Designing an antibody Fv against a phosphopantetheine attachment site

The target was the phosphopantetheine attachment site from Eubacteriales.

Target sequence: MEKQSIIDILTDVKDGIDYENEKNLIDDELLDSFDVVAIVGELDETFDIEITMDDMIPENFNSVDAICALVQKLQEA

Starting Fv, numbered sequentially along each chain: VH: QVQLVQSGAEVKKPGASVKVSCKASGYTSAFFVIHWVRQAPGQGLEWMGYILDYPDREKYNEKFKGKATMTSDTSASTAYMELSSLRSDDTAVYYCARSNIFRRDLFYWGQGTTVTVSS VL: DIVMTQSPSTLSASVGDRVTITCKASQSISNSVAWYQQKPGKAPKLLISDTSKLQSGVPSRFSGSGSGTEFTLTISSLQPDDFATYFCQQINLNIQTFGQGTKLEIK

This is the structural model for those sequences.
């Protein structure tokens, strides 16, 4: 639903990653701390949500599908 | 080389407050996590919490909620921890230490700030 | 909260000995334990991350292992410079917990 918007945000922060298929964005260190903070800031603003440090775990950020699920969860709160 | 330099030793009376600073030399990214760790005399290490330089981006050990307030100033590459309503059992060395967002092992440590609370 | 319990609290050993320090978690943790060395009057120093990953500049005589609830730090041949207190740490994104420390005394 919002998957392409999330891919666009990710690509704008760091291109050259196959976001459709990658499952280890954090575990393989494809995104560093600076990338993650930039992504979180854009997600918060774009989707009018509040990602907290409790949400910032590898399980939530290792794939586009995981990020989509987090965004949807926070939009329902 | 990344260094964390803390403010100097403090002697305070019960009921006062103290604010300890932790300045990162070569702190080019505001987005590393700064942890605060307490060590009472002759005791082990106690994790107090961490802060990422971003609103609502901190976590406190429940033991220190209401006692400690962690803040940061990105433009000065400095993190702060304020202790309020000091008691004698707040006497300890307070360290700042740095980790990544997802990997929380403490790779860089400040030299420690001794806070002594005595009447 | 996860409690990390170190044993022994104090360990006396001679130069050249193989020593092992154990850290036990109160519940199974997925794999992240760090080990620190602290000398008197100094800040702790990270030795090992991710249970077994030796940090740059740390002598190869230090090693770590473990899984689940039990983790160990081993020094294969104790040197005089290894006199210190050692702490384990479990790393949970929400709560971080140190073991109580093991003081290693060299005879």
């Amino acid at each position: 639903m919002e998957k392409q918007s999330i891919i666009d945000i990710l690509t704008d922060v760091k291109d050259g990653i196959d976001y459709e298929n990658e499952k280890n964005l954090i575990d393989d260190e494809l995104l560093d701390s600076f990338d993650v903070v930039a992504i979180v800031g854009e997600l918060d603003e774009t989707f009018d949500i509040e990602i907290t440090m409790d949400d910032m775990i590898p399980e939530n950020f290792n794939s586009v599908d995981a990020i989509c699920a987090l965004v949807q969860k926070l939009q329902e709160a | 080389q990344v260094q964390l330099v803390q403010s100097g030793a403090e002697v305070k009376k019960p009921g006062a407050s103290v604010k300890v600073s932790c300045k990162a030399s070569g702190y080019t990214s505001a987005f590393f996590v700064i942890h605060w760790v307490r060590q009472a005399p002759g005791q082990g290490l106690e994790w107090m919490g961490y802060i990422l330089d971003y609103p609502d981006r901190e976590k406190y050990n429940e033991k220190f909620k209401g006692k400690a307030t962690m803040t940061s100033d990105t433009s000065a590459s400095t993190a702060y921890m304020e202790l309020s309503s000091l008691r004698s059992d707040d006497t300890a060395v307070y360290y700042c230490a740095r980790s990544n967002i997802f990997r929380r092992d403490l790779f860089y440590w400040g030299q420690g700030t001794t806070v002594t609370v005595s009447s | 909260d996860i409690v990390m319990t170190q044993s022994p609290s104090t360990l006396s050993a001679s130069v050249g000995d193989r020593v092992t320090i154990t850290c036990k978690a109160s519940q199974s943790i997925s794999n992240s334990v760090a080990w620190y060395q602290q000398k008197p009057g100094k800040a702790p120093k990270l030795l090992i991350s991710d249970t077994s990953k030796l940090q740059s500049g740390v002598p190869s005589r230090f090693s770590g292992s473990g899984s689940g609830t039990e983790f160990t730090l081993t020094i294969s041949s104790l040197q005089p410079d290894d006199f210190a207190t050692y702490f384990c740490q479990q790393i949970n994104l929400n709560i971080q917990t140190f073991g109580q420390g093991t003081k290693l005394e060299i005879k």

Every structure and every effect on binding described here came from computation, and none was measured in an experiment.

The first candidate was VH F31R/R104S. Phe31, in CDR-H1, lay against the target's Phe34 and Val37, while Arg104, in CDR-H3, only grazed the target's Met53 and Met56. The pair ranked far worse than the starting design. No reliable binding pose emerged, so the new contacts were unknown. A charge placed against two nonpolar side chains was a plausible cause, but the edits were not tested separately.

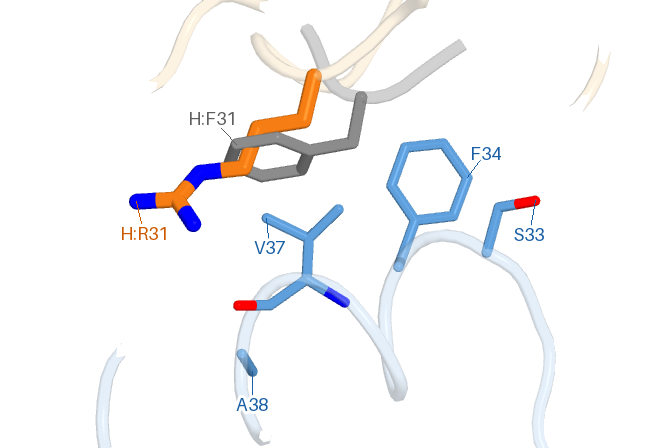
VH F31R near target Ser33, Phe34 and Val37, with the old side chain in gray, the new one in orange and target residues in blue. These views use one predicted model apiece and draw its polar contacts as dashes; the discussion ignores those that don't recur across predictions.

VH E58L changed a CDR-H2 glutamate that had no consistent contact with the target. Predicted affinity was essentially unchanged, and the starting design was kept. Leu58 did not engage the target either, which probably explained why so large a change in chemistry mattered so little. VL Leu93 lost its contact with target Ile57 at no evident cost.

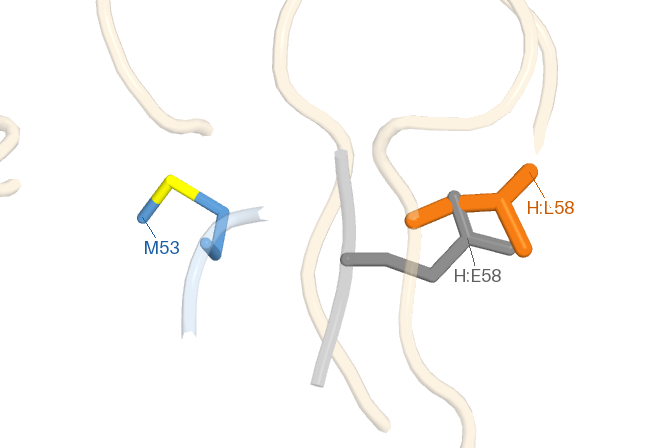
VH E58L, shown with target Met53.

VH I101R replaced a CDR-H3 isoleucine that rested on target Ser33, Val36 and Met56. This candidate was expected to be a much weaker binder, and it could not be placed on the target with confidence. The likely difficulty was that a largely nonpolar site offered little to compensate for burying a long, charged side chain.

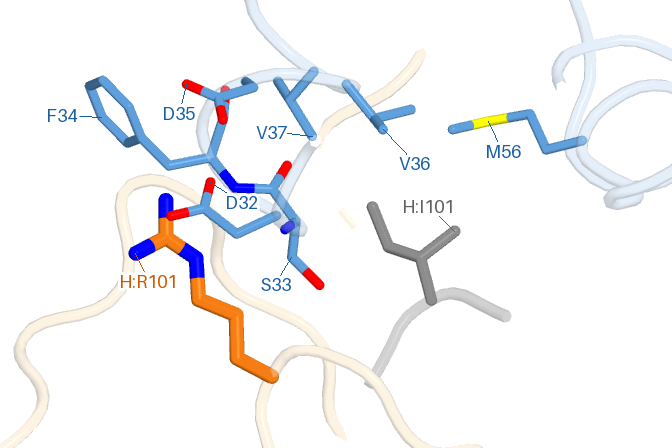
VH I101R laid onto the earlier design's pose, with target residues including Ser33, Val36 and Met56.

Next came VH F102A/R104V. Phe102, in CDR-H3, occupied a hydrophobic patch formed by target Ile26, Val36, Met56, Ile57, Pro58 and Phe61, whereas VH Arg104 made only glancing contact. The predicted effect was strongly negative, and no dependable pose was found. Alanine was presumably too small to cover the patch, although the loss of the arginine could also have contributed.

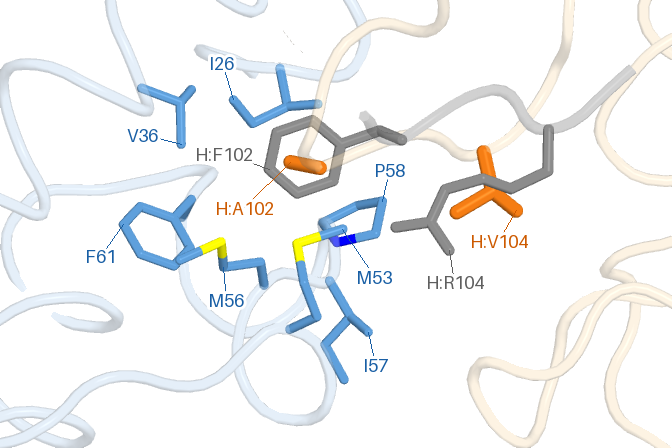
VH F102A/R104V with target Ile26, Val36, Met53, Met56, Ile57, Pro58 and Phe61.

VH R57K/I101V combined two conservative edits. Arg57, in CDR-H2, formed a salt bridge with target Asp44 and a hydrogen bond to the backbone of target Ile51, and VH Ile101 sat on target Ser33, Val36 and Met56. The candidate ranked level with the starting design and was not carried forward. Lys57 preserved both polar interactions and also packed against Ile51. Val101 lost touch with target Val36 but made a backbone hydrogen bond to Ser33. Either both edits were nearly neutral or their effects cancelled.

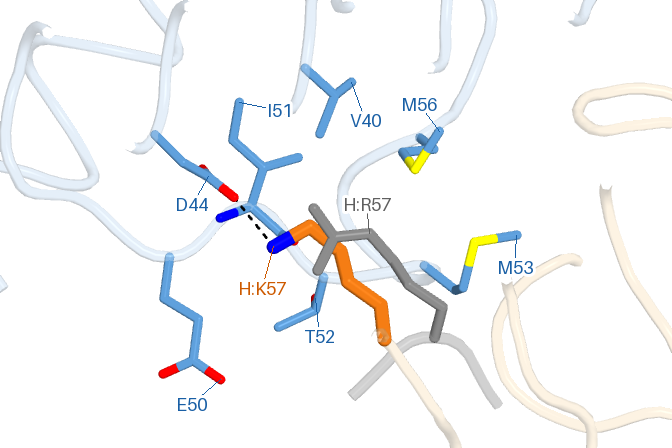
VH R57K with target residues including Asp44, Ile51 and Met53.

In CDR-H1, VH S29F enlarged a serine that just brushed target Phe34. The edit was computed to be about neutral and was not retained. The new ring found no lasting contact with the target, suggesting that an aromatic side chain gained nothing merely by being near the interface.

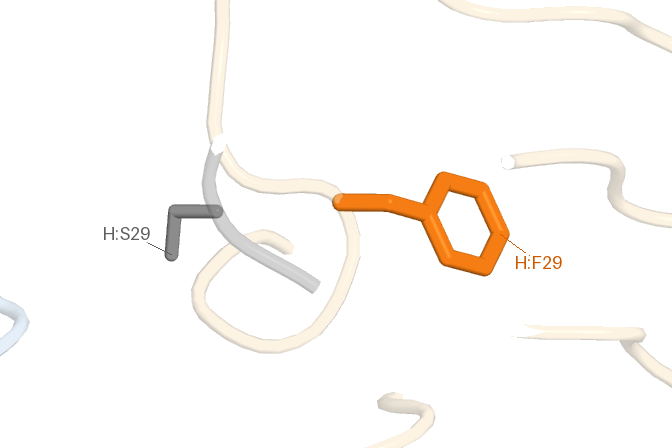
VH S29F with the old binder laid onto the new pose and no target residue near enough to draw.

Another candidate joined VH R57K to VL N94S. The arginine bonded with target Asp44 and Ile51, and Asn94, in CDR-L3, leaned against target Asp54. Predicted affinity was higher, and this became the best design so far. VL Ser94 kept the packing on Asp54 and added a hydrogen bond to it. VH Lys57 retained the arginine's polar interactions while packing against target Ile51 and Met53. Elsewhere, VH Ser29 settled against target Phe34, and VH Lys59 against Asp54. A short hydroxyl side chain is a good partner for a carboxylate, so the serine offered a plausible explanation, but neither edit was isolated.

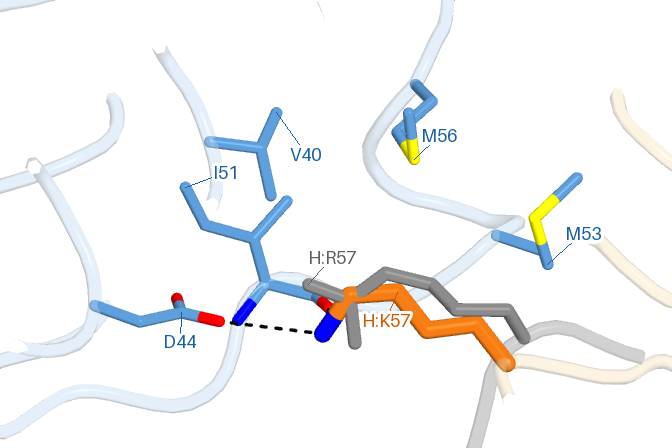
VH R57K with target Val40, Asp44, Ile51, Met53 and Met56.

On this new background, VH F31M/F102L exchanged two aromatic rings for more flexible nonpolar side chains. Phe31 had touched target Phe34 and Val37, and Phe102 had covered the hydrophobic patch. The combination was computed to be unfavorable. Met31 reached Phe34 but not Val37, and Leu102 missed target Pro58 and Phe61. VH Lys57 lost its salt bridge to target Asp44, although VH Arg103 gained one to target Asp27. Thinner packing may have been responsible, but the cost could not be assigned to either edit.

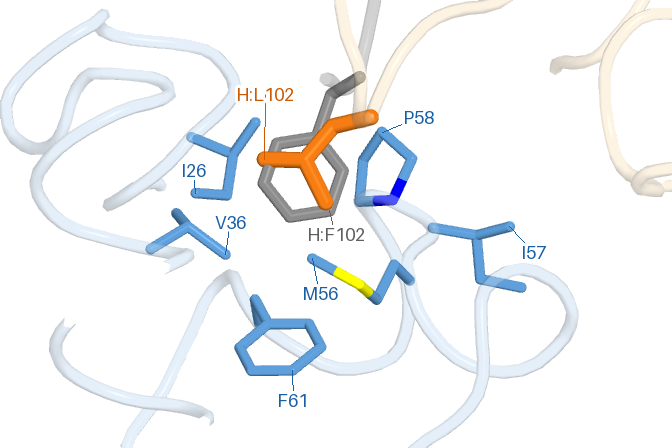
VH F102L with target Ile26, Val36, Met56, Ile57, Pro58 and Phe61.

VH K57V/K59W altered two CDR-H2 lysines. Lys57 engaged target Asp44, Ile51 and Met53, and Lys59 formed a salt bridge with target Asp54. The candidate ranked worse than the best design so far. Val57 had no stable contact, Trp59 lay on target Met53, and the pose shifted, separating VH Phe31 from target Val37. Nonpolar side chains were probably poor substitutes for positive charges along this acidic part of the target.

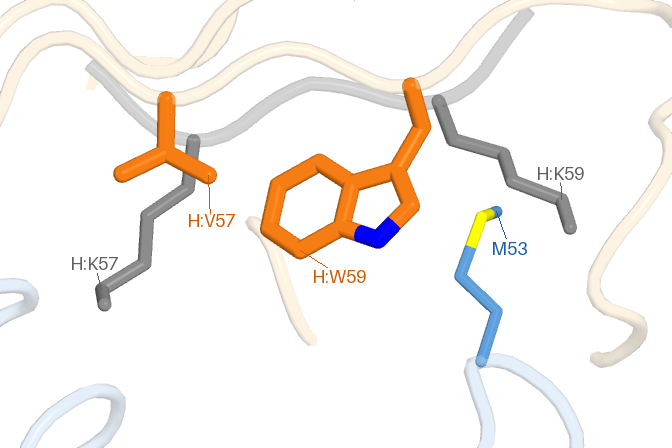
VH K57V/K59W near target Met53, with the old binder laid onto the new pose.

The single edit VH V33F enlarged a CDR-H1 valine that touched target Met53. Its predicted effect was negative. Phe33 still contacted only Met53, while VH Lys57 and Lys59 lost their packing on target Ile51 and Asp54, respectively. The ring seemed to take up more room than the site allowed, disturbing its neighbors without gaining a partner.

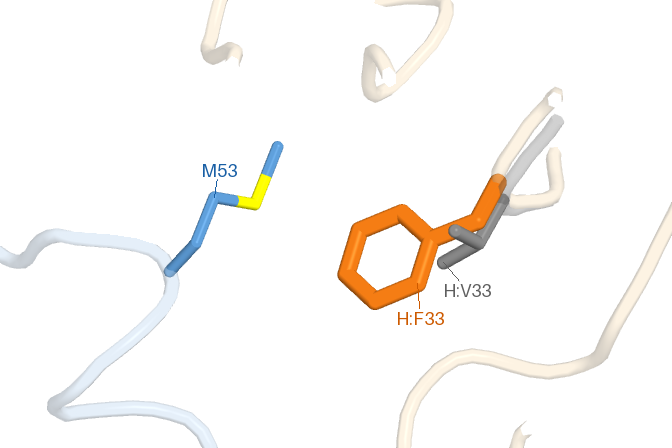
VH V33F beside target Met53.

VH V33F/R104Q replaced the same valine on target Met53 together with Arg104, which in the best design so far donated a hydrogen bond to the backbone of target Met56. Predicted affinity was far lower. Phe33 now touched both methionines, and Gln104 packed on Met53 and bonded to its backbone. However, VH Phe31 lost target Phe34, and both CDR-H2 lysines lost some packing. Since V33F alone had cost less, replacing the arginine appeared to add a penalty despite the new contacts.

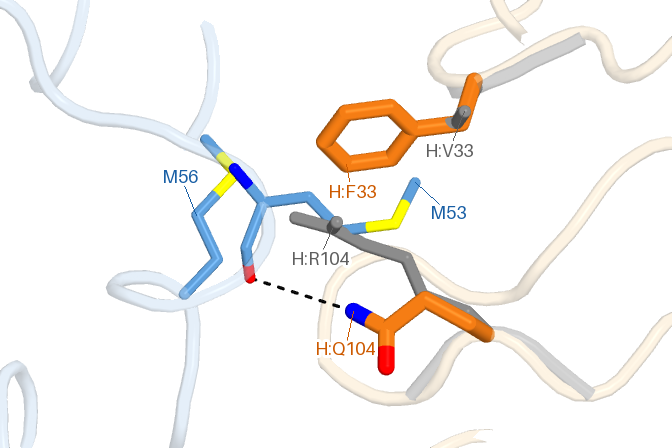
VH V33F/R104Q near target Met53 and Met56, with the old binder laid onto the new pose.

VH F102T put threonine in place of the ring that spanned the target's hydrophobic patch. The result was expected to be a weaker binder. Thr102 held on to target Ile26, Val36, Met56 and Pro58 but not Ile57 or Phe61, and among several changes elsewhere, VH Lys57 lost its salt bridge. Threonine was probably too short, and perhaps too polar, for this surface.

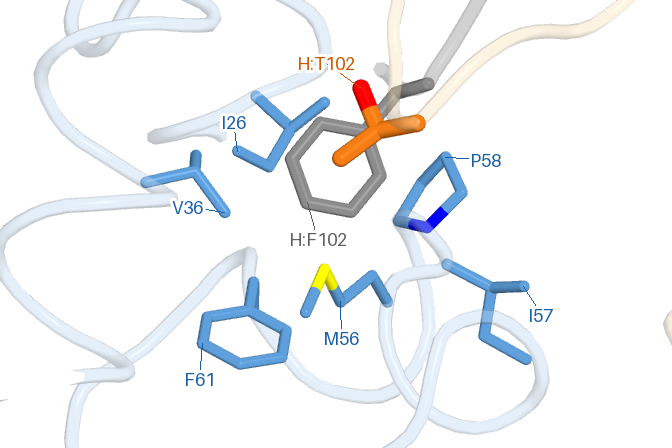
VH F102T with target Ile26, Val36, Met56, Ile57, Pro58 and Phe61.

VH F31I/P55L involved two loops. Phe31 lay on target Phe34 and Val37, while Pro55, in CDR-H2, scarcely reached Val37. The pair was computed to be favorable and joined VH R57K and VL N94S in the best design so far. Ile31 kept the ring's partners and added packing and a backbone hydrogen bond with target Ser33. Leu55 extended onto target Val37, Val40 and Met56. Fuller coverage of the nonpolar face of this target helix likely outweighed the packing that VH Lys57 gave up, though each edit's share was unknown.

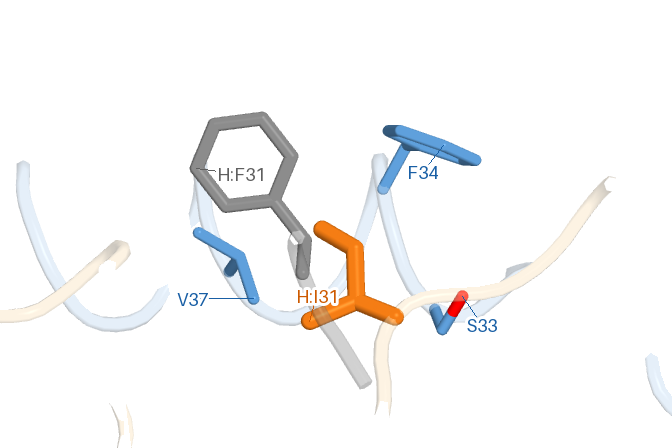
VH F31I with target Ser33, Phe34 and Val37.

The next candidate paired VH F102Y with VL L93F. Phe102 still covered the whole hydrophobic patch, and Leu93, in CDR-L3, hardly touched target Asp54. It ranked worse. Tyr102 lost target Met56 and Phe61, and Phe93 remained as marginal as the leucine had been. The tyrosine hydroxyl may have fitted poorly in nonpolar surroundings, but an effect of the VL edit could not be excluded.

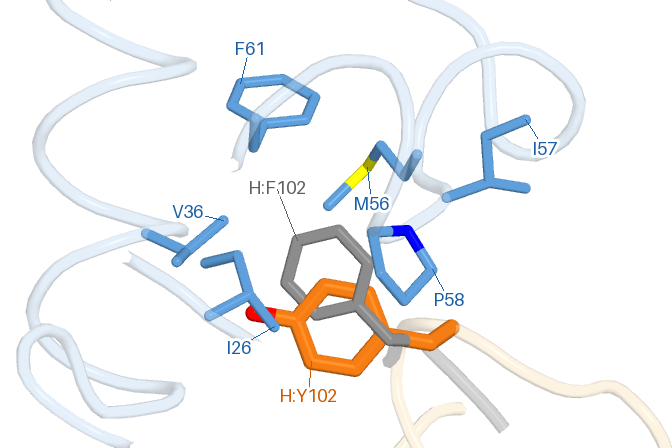
VH F102Y with target Ile26, Val36, Met56, Ile57, Pro58 and Phe61.

With VH F102V, the phenylalanine on that patch gave way to a purely aliphatic residue. Predicted affinity fell sharply. Val102 contacted only target Met56. Being hydrophobic was evidently not enough, and a short side chain that branches close to the backbone, as threonine also does, probably could not reach across the patch.

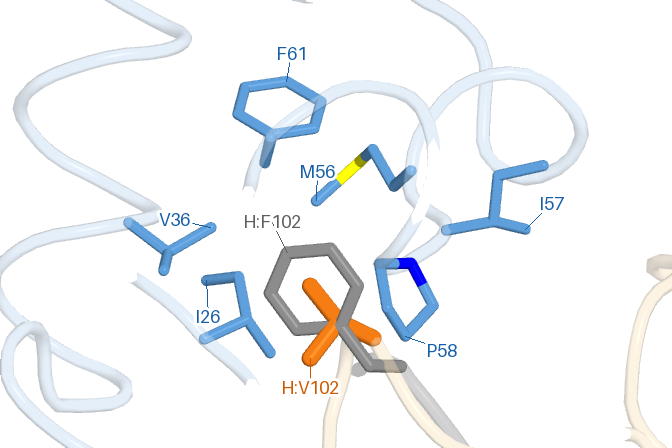
VH F102V with target Ile26, Val36, Met56, Ile57, Pro58 and Phe61.

VH K57R/I101V restored the original arginine and shortened the CDR-H3 isoleucine. At this stage Lys57 bonded with target Asp44 and the Ile51 backbone, and Ile101 packed only on target Met56. The predicted effect was negative. Both new residues had the same contacts as the old ones, so the contacts did not explain the result.

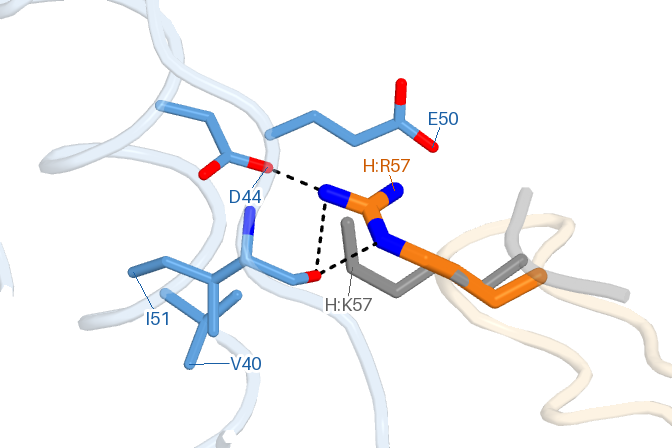
VH K57R with target Val40, Asp44, Glu50 and Ile51.

VH F102L was then made on its own, replacing the ring that touched target Ile26, Val36, Met56, Ile57, Pro58 and Phe61. This candidate was expected to be a stronger binder and became the best design so far. Leu102 kept all of those partners. VH Ile101 regained target Ser33 and Val36, and VH Lys57 regained target Met53, although VH Lys59 lost its salt bridge. Leucine was perhaps long enough to span the patch while letting its neighbor settle closer. Its earlier showing in F31M/F102L might therefore have reflected the methionine or the different background.

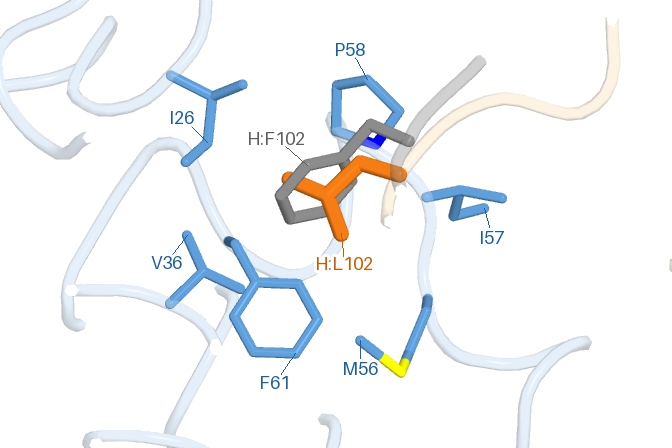
VH F102L with target Ile26, Val36, Met56, Ile57, Pro58 and Phe61.

VH A30G was combined with the reversion VL S94N. Ala30, in CDR-H1, only skimmed target Ser33 and Phe34. Ser94 packed on target Met53 and held target Asp54 through both side-chain and backbone hydrogen bonds. The candidate ranked far worse. Gly30 stayed peripheral, and Asn94 kept the backbone bond and packed on Asp54 but lost the side-chain bond. VH Leu102 also lost target Phe61. This fitted a preference for serine beside Asp54, though glycine could also have loosened CDR-H1.

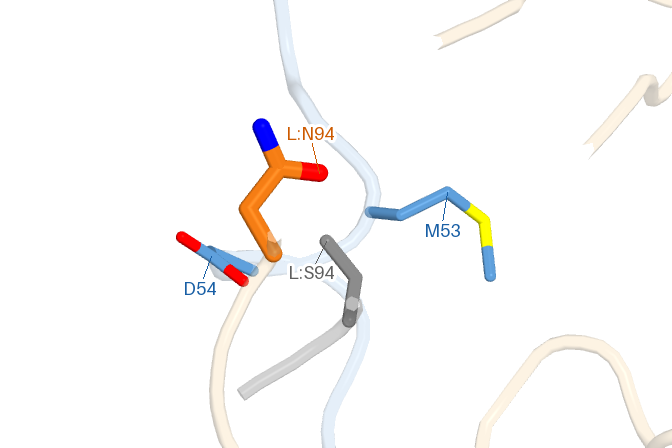
VL S94N with target Met53 and Asp54.

The best design overall carried VH F31I/P55L/R57K/F102L and VL N94S. It ranked far better than the starting design, and its interface was predicted with confidence.

Final Fv: VH: QVQLVQSGAEVKKPGASVKVSCKASGYTSAIFVIHWVRQAPGQGLEWMGYILDYLDKEKYNEKFKGKATMTSDTSASTAYMELSSLRSDDTAVYYCARSNILRRDLFYWGQGTTVTVSS VL: DIVMTQSPSTLSASVGDRVTITCKASQSISNSVAWYQQKPGKAPKLLISDTSKLQSGVPSRFSGSGSGTEFTLTISSLQPDDFATYFCQQINLSIQTFGQGTKLEIK

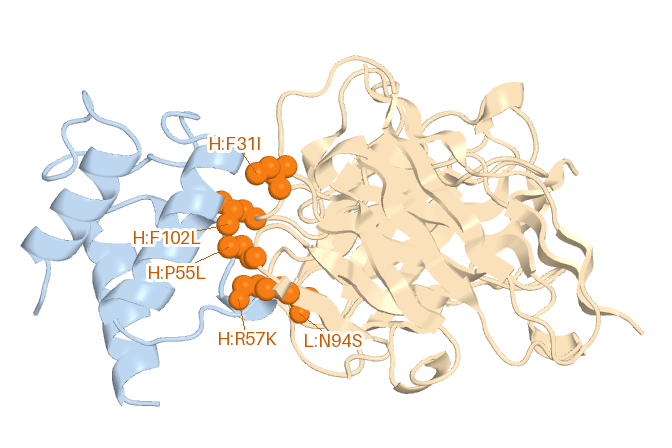
The whole final complex, with the target in pale blue, the binder in pale orange and the side chains that differ from the start as orange spheres.

Taken together, the predictions favored a binder that covered the target's nonpolar surface with medium-sized aliphatic side chains. VH position 102 needed enough reach to span target Ile26, Val36, Met56, Ile57, Pro58 and Phe61, with leucine ranking best and phenylalanine next. Beside it, VH Ile101 covered target Ser33, Val36 and Met56. VH Ile31 and Leu55, favored as a pair, joined VH Tyr54 around target Val37, while VH Tyr50 and Leu52 lay against target Met53.

Around that core, the predictions favored well-placed hydrogen bond donors: a small serine at VL position 94 for target Asp54, VH Lys57 for the backbone of target Ile51, and VH Arg104 for the backbone of target Met53 and Asp54. Single edits argued against short side chains at VH 102, arginine at VH 101 and a bulky ring at VH 33. Paired edits argued, with less certainty about the cause, against charge at VH 31, tyrosine at VH 102, replacing VH Arg104, and exchanging the lysines at VH 57 and 59 for nonpolar residues. Hydrophobic side chains that did not reach the target, at VH 29 and 58, brought no predicted gain.